# Nanobody swaps against a Bacteroides family 2 glycosyltransferase

The target was a glycosyltransferase family 2 protein from Bacteroides, possibly a single domain of it.

Target sequence: SPLISVIVPVYNAENYVAKTIDSVLDQTYRNFELILVDDGSEDQTKDILIKYASLHSRIKLICQSNQGQNRARETGANMAAGEYLFFLDADDLIKPLTLQALVDSSDNCRSDLVVSNIFL

Starting nanobody, numbered sequentially rather than by an antibody scheme: EVQLVESGGGLVQAGGSLRLFCAASGFTFSDYFMSWLRQAPGKRREWVALISDDGIRAYADSVKDRFTISRDNAKNTVSLQMNSLKPEDTAIYFCARLANIGNVVNVKRADYWGQGTQVTVSS

Folding the sequences together gives this model.
């Protein structure tokens, strides 16, 4: 079972980031790490992320000064240990079978059939 | 047909630097994540670095802070600047196109790679 690194850049997402994190924690595929990169949030976001990271050993939290979404993704990618890198936006939800479908489709077909928020 | 042609390898003393180049053709280069892989004698091929279509870069721990991957989408090239080289960096280095779509990439699954270029670091 390959490790999936789910990378979430987060900035001023207090109203939605918890739902996104919960959708990752609810995945049926369990061999994942969740890397949250707080990009210098100024609202309650960081406090929310700290709480999740304290309660779930599979969550890694990295904090940086605000440098933009792509720099936050880059920070997360460089901390990732997974064979798969899955970049997820802080306001997107994934269905419980999303990570399992990614692993299943990559074993049997081209990765171009695996797109964020789409099952095959 | 997809072609990836590596160049710039050679012999260098430990602590030295080399820059590798990869010329890509036969596909829409700007759509793909690109990568460098390496294989030392008697060892499995390992991932070294990747660069996304829009410039997100990641590195293996063993080369972090010493190697820099870059791309030029106008010229369809990927390069790898290798600084502070060590004897354990000795390997054949391959330019690779990763099997990716959208937000997901498998760092171990390359669709194509070239014939490679030899890098030898003497102590």
């Amino acid at each position: 079972s390959p490790l999936i690194s789910v990378i979430v850049p987060v900035y001023n997402a207090e109203n939605y980031v918890a739902k996104t994190i919960d959708s990752v924690l609810d995945q049926t595929y369990r061999n994942f790490e969740l890397i949250l990169v707080d990009d210098g949030s100024e609202d309650q976001t960081k406090d929310i992320l700290i709480k999740y990271a304290s309660l779930h050993s599979r969550i890694k939290l990295i904090c940086q000064s605000n440098q933009g979404q792509n720099r936050a993704r880059e920070t997360g990618a460089n901390m990732a240990a997974g064979e798969y890198l899955f970049f997820l936006d802080a306001d997107d939800l994934i269905k419980p079978l999303t990570l399992q479908a990614l692993v299943d489709s990559s074993d049997n077909c081209r990765s171009d059939l695996v797109v964020s928020n789409i099952f095959l | 047909e997809v072609q990836l042609v590596e160049s710039g390898g050679g012999l260098v003393q430990a602590g030295g630097s080399l820059r590798l180049f990869c010329a890509a053709s036969g596909f829409t280069f700007s759509d793909y994540f690109m990568s460098w892989l390496r294989q030392a004698p008697g060892k499995r091929r390992e991932w070294v670095a990747l660069i996304s279509d829009d410039g997100i870069r990641a590195y293996a721990d063993s080369v972090k802070d010493r190697f820099t991957i870059s791309r030029d989408n106008a010229k369809n090239t990927v390069s790898l600047q290798m600084n502070s080289l060590k004897p354990e960096d000795t390997a054949i280095y391959f330019c690779a196109r990763l099997a990716n779509i959208g937000n997901v990439v498998n760092v171990k699954r390359a669709d194509y790679w070239g014939q490679g270029t030899q890098v030898t670091v003497s102590s």

All structures and changes in binding described here were computed, not measured.

## R57→Y

Variant: R57→Y in CDR2; predicted classification: affinity-reducing. The binder's R57 had formed a salt bridge with target E74, while its backbone hydrogen-bonded to target E74 and N78. With tyrosine, the complex could not be modelled reliably. Losing the positive charge opposite the glutamate was a plausible cause. The starting nanobody remained the current lead.

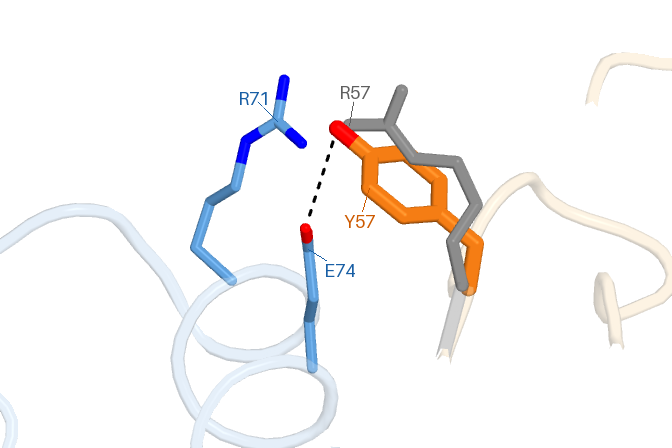
R57→Y, with the old side chain in gray, the new one in orange and target R71 and E74 in blue. Here and below, any dashes link polar atoms that lie close in one sampled model; the text follows the consensus of the predictions, so the two can differ.

## N106→H

By prediction, N106→H in CDR3 left the nanobody binding less tightly than the current lead. The asparagine had hydrogen-bonded to target E83 and Y84 and rested against both. Histidine gave no dependable binding geometry, perhaps because its larger ring could not reproduce the amide's fit. The swap was dropped.

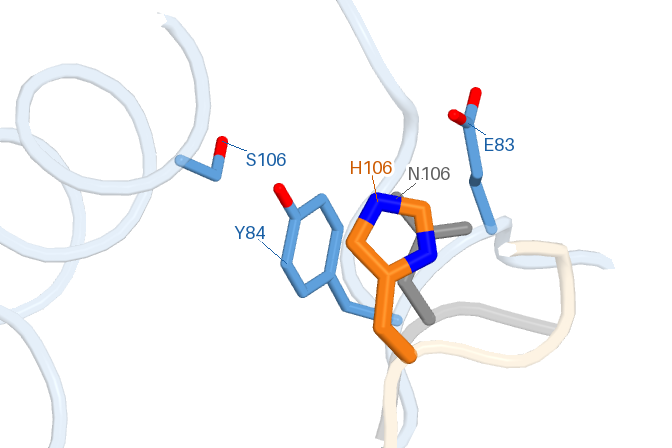
N106→H beside target E83, Y84 and S106.

## R57→T

Under R57→T, computed affinity went down, and the current lead stood. No trustworthy pose emerged, so the new contacts were unknown. Threonine is much smaller than tyrosine but equally unable to form a salt bridge with target E74, which suggested that lost charge mattered more than bulk.

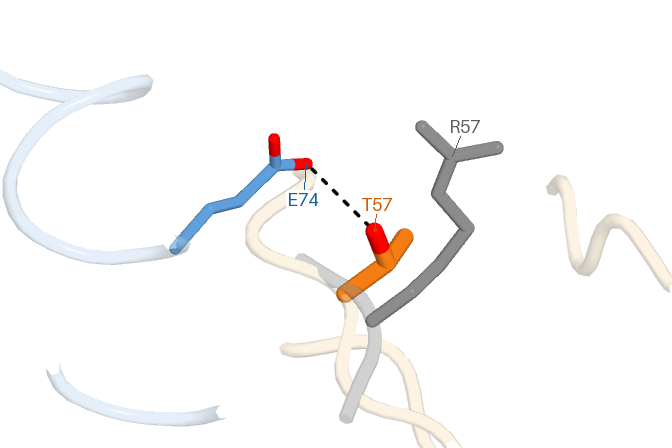
R57→T next to target E74.

## N103→S

The N103→S variant was expected to bind less tightly than the current lead and was set aside. This CDR3 asparagine had paired backbone to backbone with target F87, while its side chain lay against that residue and hydrogen-bonded to its main chain. The serine variant could not be placed with confidence; its shorter side chain may have failed to reach the same partner.

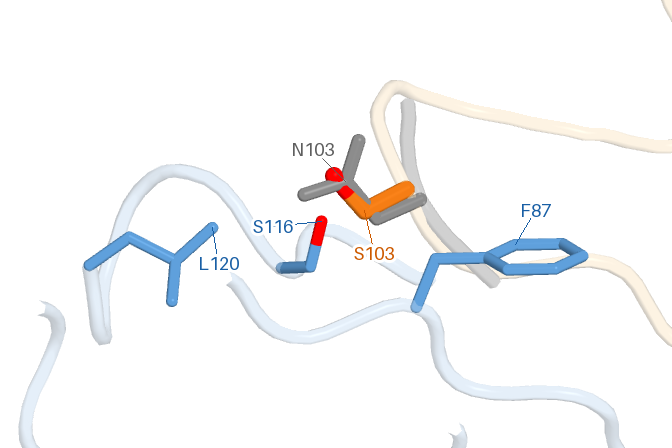
N103→S with target F87, S116 and L120.

## D54→N

Entry for D54→N in CDR2: relative to the current lead, predicted binding was about unchanged. Aspartate had hydrogen-bonded to target N70, whereas asparagine only grazed it. Neither that bond nor the negative charge seemed to contribute much overall. The lead kept D54.

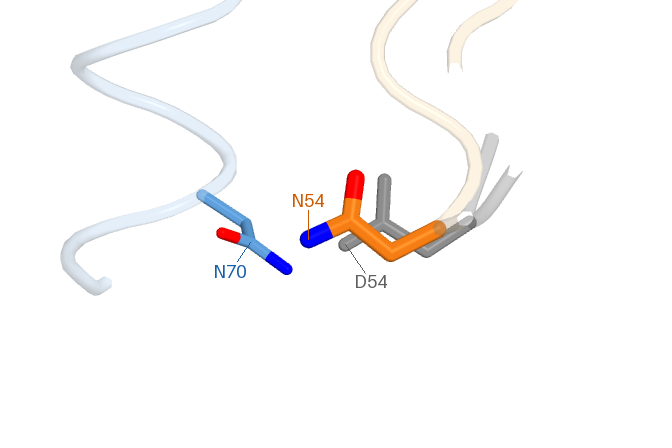
D54→N near target N70.

## V104→L

Variant: V104→L in CDR3; predicted classification: roughly affinity-neutral. Valine had sat against target F86 and L102. In a shifted pose, leucine kept those neighbours and also reached target I4, Y84 and V103. This largely hydrophobic patch apparently had room for a bigger side chain, but the wider contact brought no clear gain, and V104 stayed.

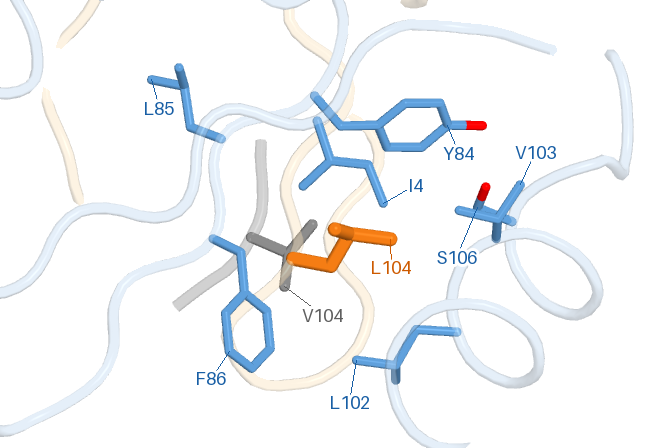
V104→L among target I4, Y84, L85, F86, L102, V103 and S106.

## I101→G

In the model, I101→G in CDR3 left the nanobody binding more tightly, and this variant became the current lead. Neither residue made a lasting contact with the target. The pose moved, bringing binder R57 near the similarly charged target R71, which would not ordinarily help. The contacts did not explain the gain, though glycine's flexibility might have let the loop settle more comfortably.

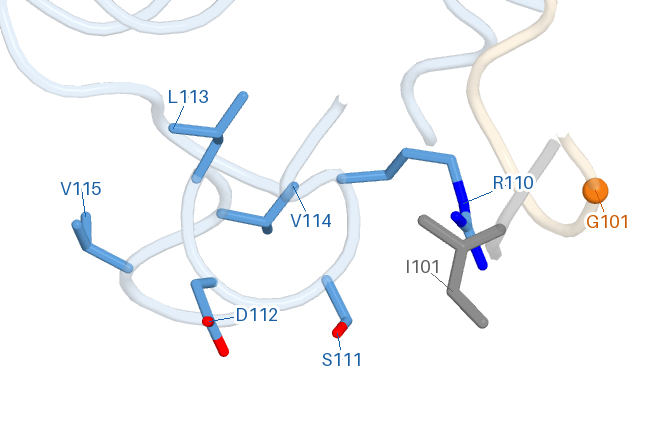
I101→G with target R110, S111, D112, L113, V114 and V115.

## A58→V

Under A58→V in CDR2, predicted affinity went up sharply, and the swap joined G101 in the current lead. Alanine had rested on target A77 alone, while valine covered target N78 too. As the pose adjusted, binder K108 gained a salt bridge with target E83, and binder R57 lost its packing against target E74. The branched side chain plausibly fitted the helix surface better, although the wider rearrangement may also have contributed.

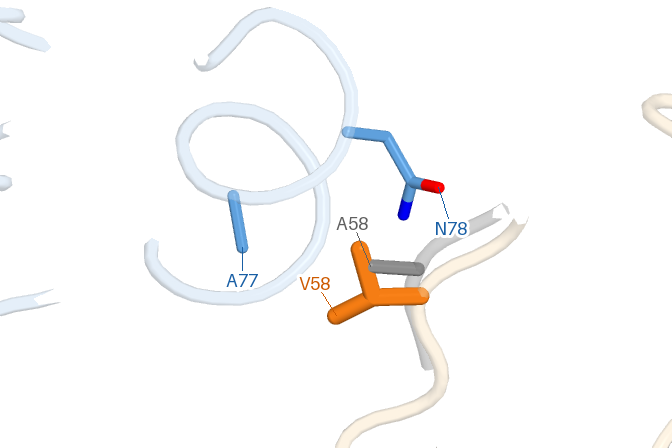
A58→V against target A77 and N78.

## V105→I

The V105→I variant was expected to bind far less tightly than the current lead and was discarded. This CDR3 valine had both paired with the backbone of target L85 and nestled against that residue. Isoleucine preserved the backbone hydrogen bond but lost the packing. The site seemed too closely fitted to accept even an extra methylene group.

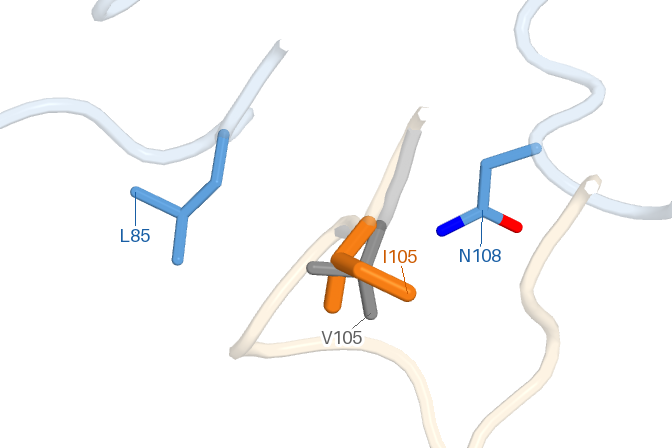
V105→I with target L85 and N108.

## V107→R

Entry for V107→R in CDR3: modelled binding improved, and the swap was carried into the current lead alongside G101 and V58. Arginine retained valine's backbone pairing with target E83 and its packing against target E83 and L85. It also hydrogen-bonded to the backbone of target loop residues A80 and G82, whose carbonyls would suit a guanidinium group. These bonds apparently outweighed the loss, in the shifted pose, of the salt bridge between binder K108 and target E83.

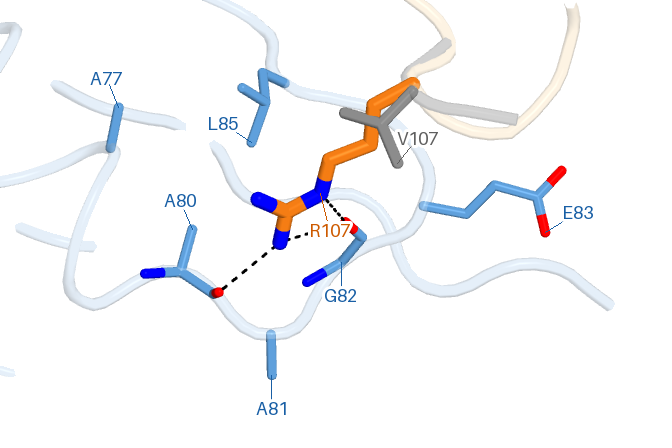
V107→R beside target A77, A80, A81, G82, E83 and L85.

## R57→W

Variant: R57→W; predicted classification: strongly affinity-reducing. Tryptophan kept the backbone bonds to target E74 and N78 and lay against target R71 and E74, removing both the like-charge pairing and the salt bridge. The pose changed, with binder D54 gaining a backbone hydrogen bond to target N70 and binder I56 losing its packing there. As with tyrosine and threonine, the missing salt bridge was the likeliest cost. The lead retained R57.

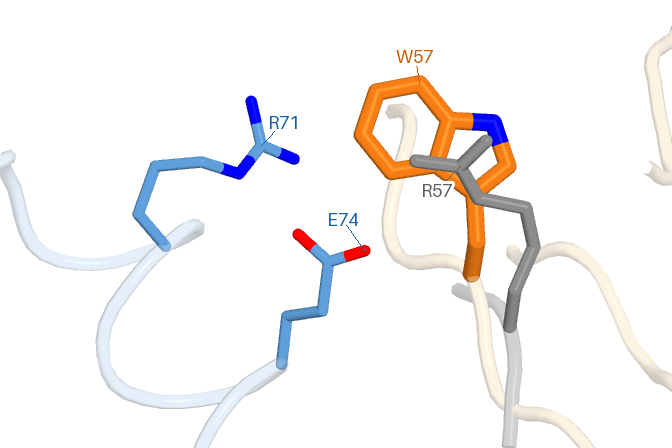
R57→W with target R71 and E74.

## V58→P

As computed, V58→P left the nanobody binding much less tightly, so the current lead was unchanged. Proline still met target A77 but no longer target N78. In the altered pose, binder R57 lost its backbone bond to target N78, binder D54 its hydrogen bond to target N70, and binder I56 its packing against that same residue. Proline's constrained backbone may have distorted this whole stretch of CDR2.

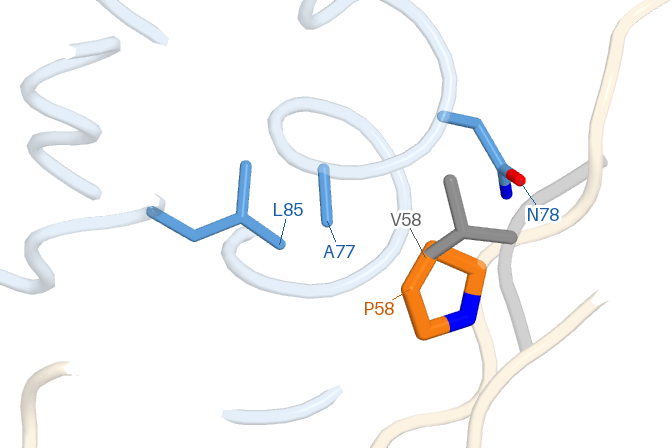
V58→P near target A77, N78 and L85.

## V58→M

Under V58→M, modelled affinity fell steeply, and valine stayed. Methionine touched target A77 and L85 instead of A77 and N78, and the binder shifted so that its I56 lost contact with target N70. Of the residues tried at binder position 58, only valine packed against target N78, suggesting that its compact, branched shape counted for more than hydrophobicity alone.

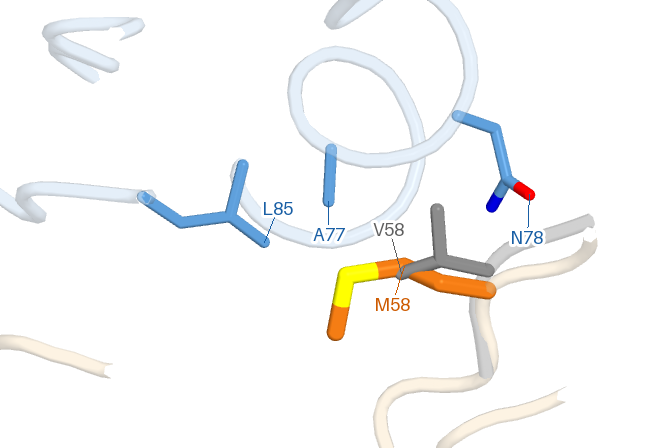
V58→M with target A77, N78 and L85.

## N103→F

The N103→F variant was predicted to bind far more weakly than the current lead and was not kept. The backbone pairing with target F87 survived a change in pose, but the ring leaned on target F86 instead, and the side-chain hydrogen bond disappeared. Together with the serine result, this pointed to a need for a polar group with asparagine's reach.

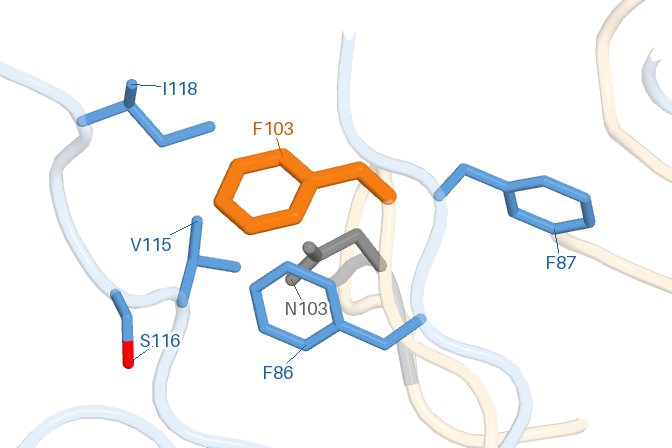
N103→F among target F86, F87, V115, S116 and I118.

## R109→Y

Entry for R109→Y in CDR3: relative to the current lead, predicted binding deteriorated. Binder R109 had hydrogen-bonded to the backbone of target S106 in the starting design, but by now only brushed that residue. Tyrosine settled against target R110 as the pose moved. These contacts offered no clear reason for the decline, and the swap was dropped.

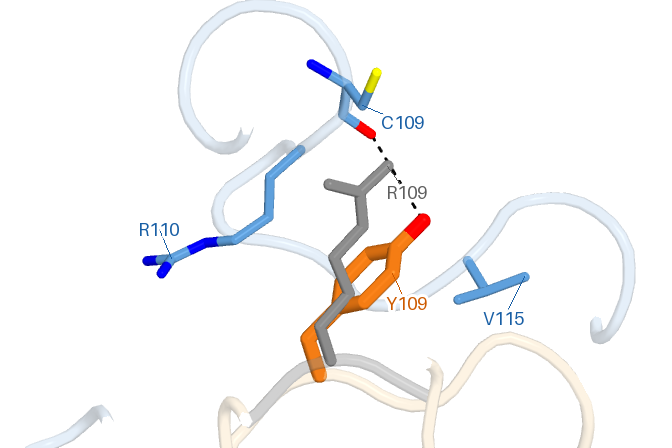
R109→Y, with the old binder overlaid on the new pose, near target C109, R110 and V115.

## R107→S

Variant: R107→S; predicted classification: strongly affinity-reducing. Arginine had bonded to the backbone of target A80, G82 and E83 and lain against target E83 and L85. Serine yielded no reliable complex. Because valine had been workable without side-chain hydrogen bonds, serine probably lacked packing surface as well as reach. The lead kept R107.

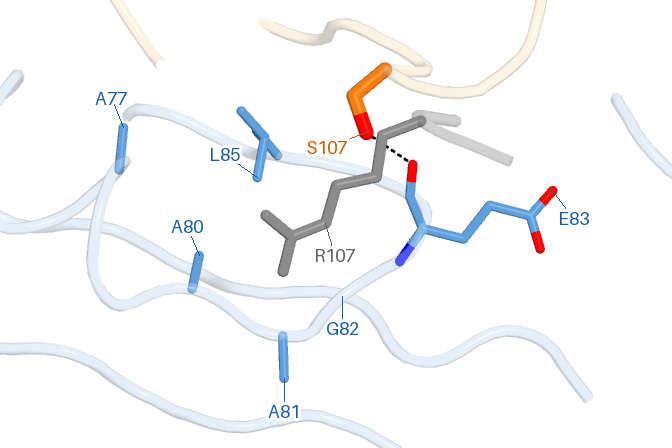
R107→S beside target A77, A80, A81, G82, E83 and L85.

## A58→V, I101→G and V107→R together

The best design overall carried these three swaps. It was predicted to bind far better than the starting nanobody, and its interface was modelled with confidence.

Final nanobody: EVQLVESGGGLVQAGGSLRLFCAASGFTFSDYFMSWLRQAPGKRREWVALISDDGIRVYADSVKDRFTISRDNAKNTVSLQMNSLKPEDTAIYFCARLANGGNVVNRKRADYWGQGTQVTVSS

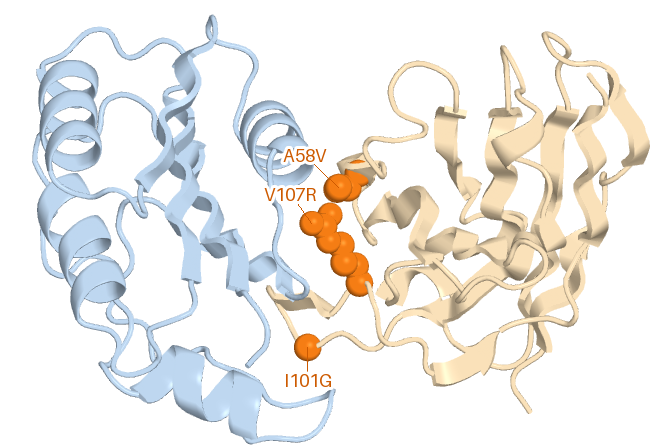
The whole final complex, with the target in pale blue, the binder in pale orange and the side chains that differ from the start as orange spheres.

## What the predictions favored

On the target helix spanning N70 to N78, the predictions favored a CDR2 with arginine at 57, opposite target E74, and a small branched valine at 58, over target A77 and N78. Binder D54, I56, Y59 and framework K64 completed this patch, with asparagine tolerated at 54.

Along target E83 to F87, they favored CDR3 backbone pairing through binder positions 103, 105 and 107, supported by well-fitted side chains: asparagine at 103 and 106, valine at 105, and arginine at 107 to reach the adjoining target loop. Binder position 104 accepted valine or leucine, and glycine was preferred to isoleucine at 101 despite making no steady contact.

The binder changes to avoid were uncharged residues at 57, proline or a long methionine at 58, serine or phenylalanine at 103, extra bulk at 105, histidine at 106, a short polar residue at 107 and tyrosine at 109. Intact backbone bonds at a swapped position were not enough to preserve predicted affinity, and every aromatic swap tried lowered it.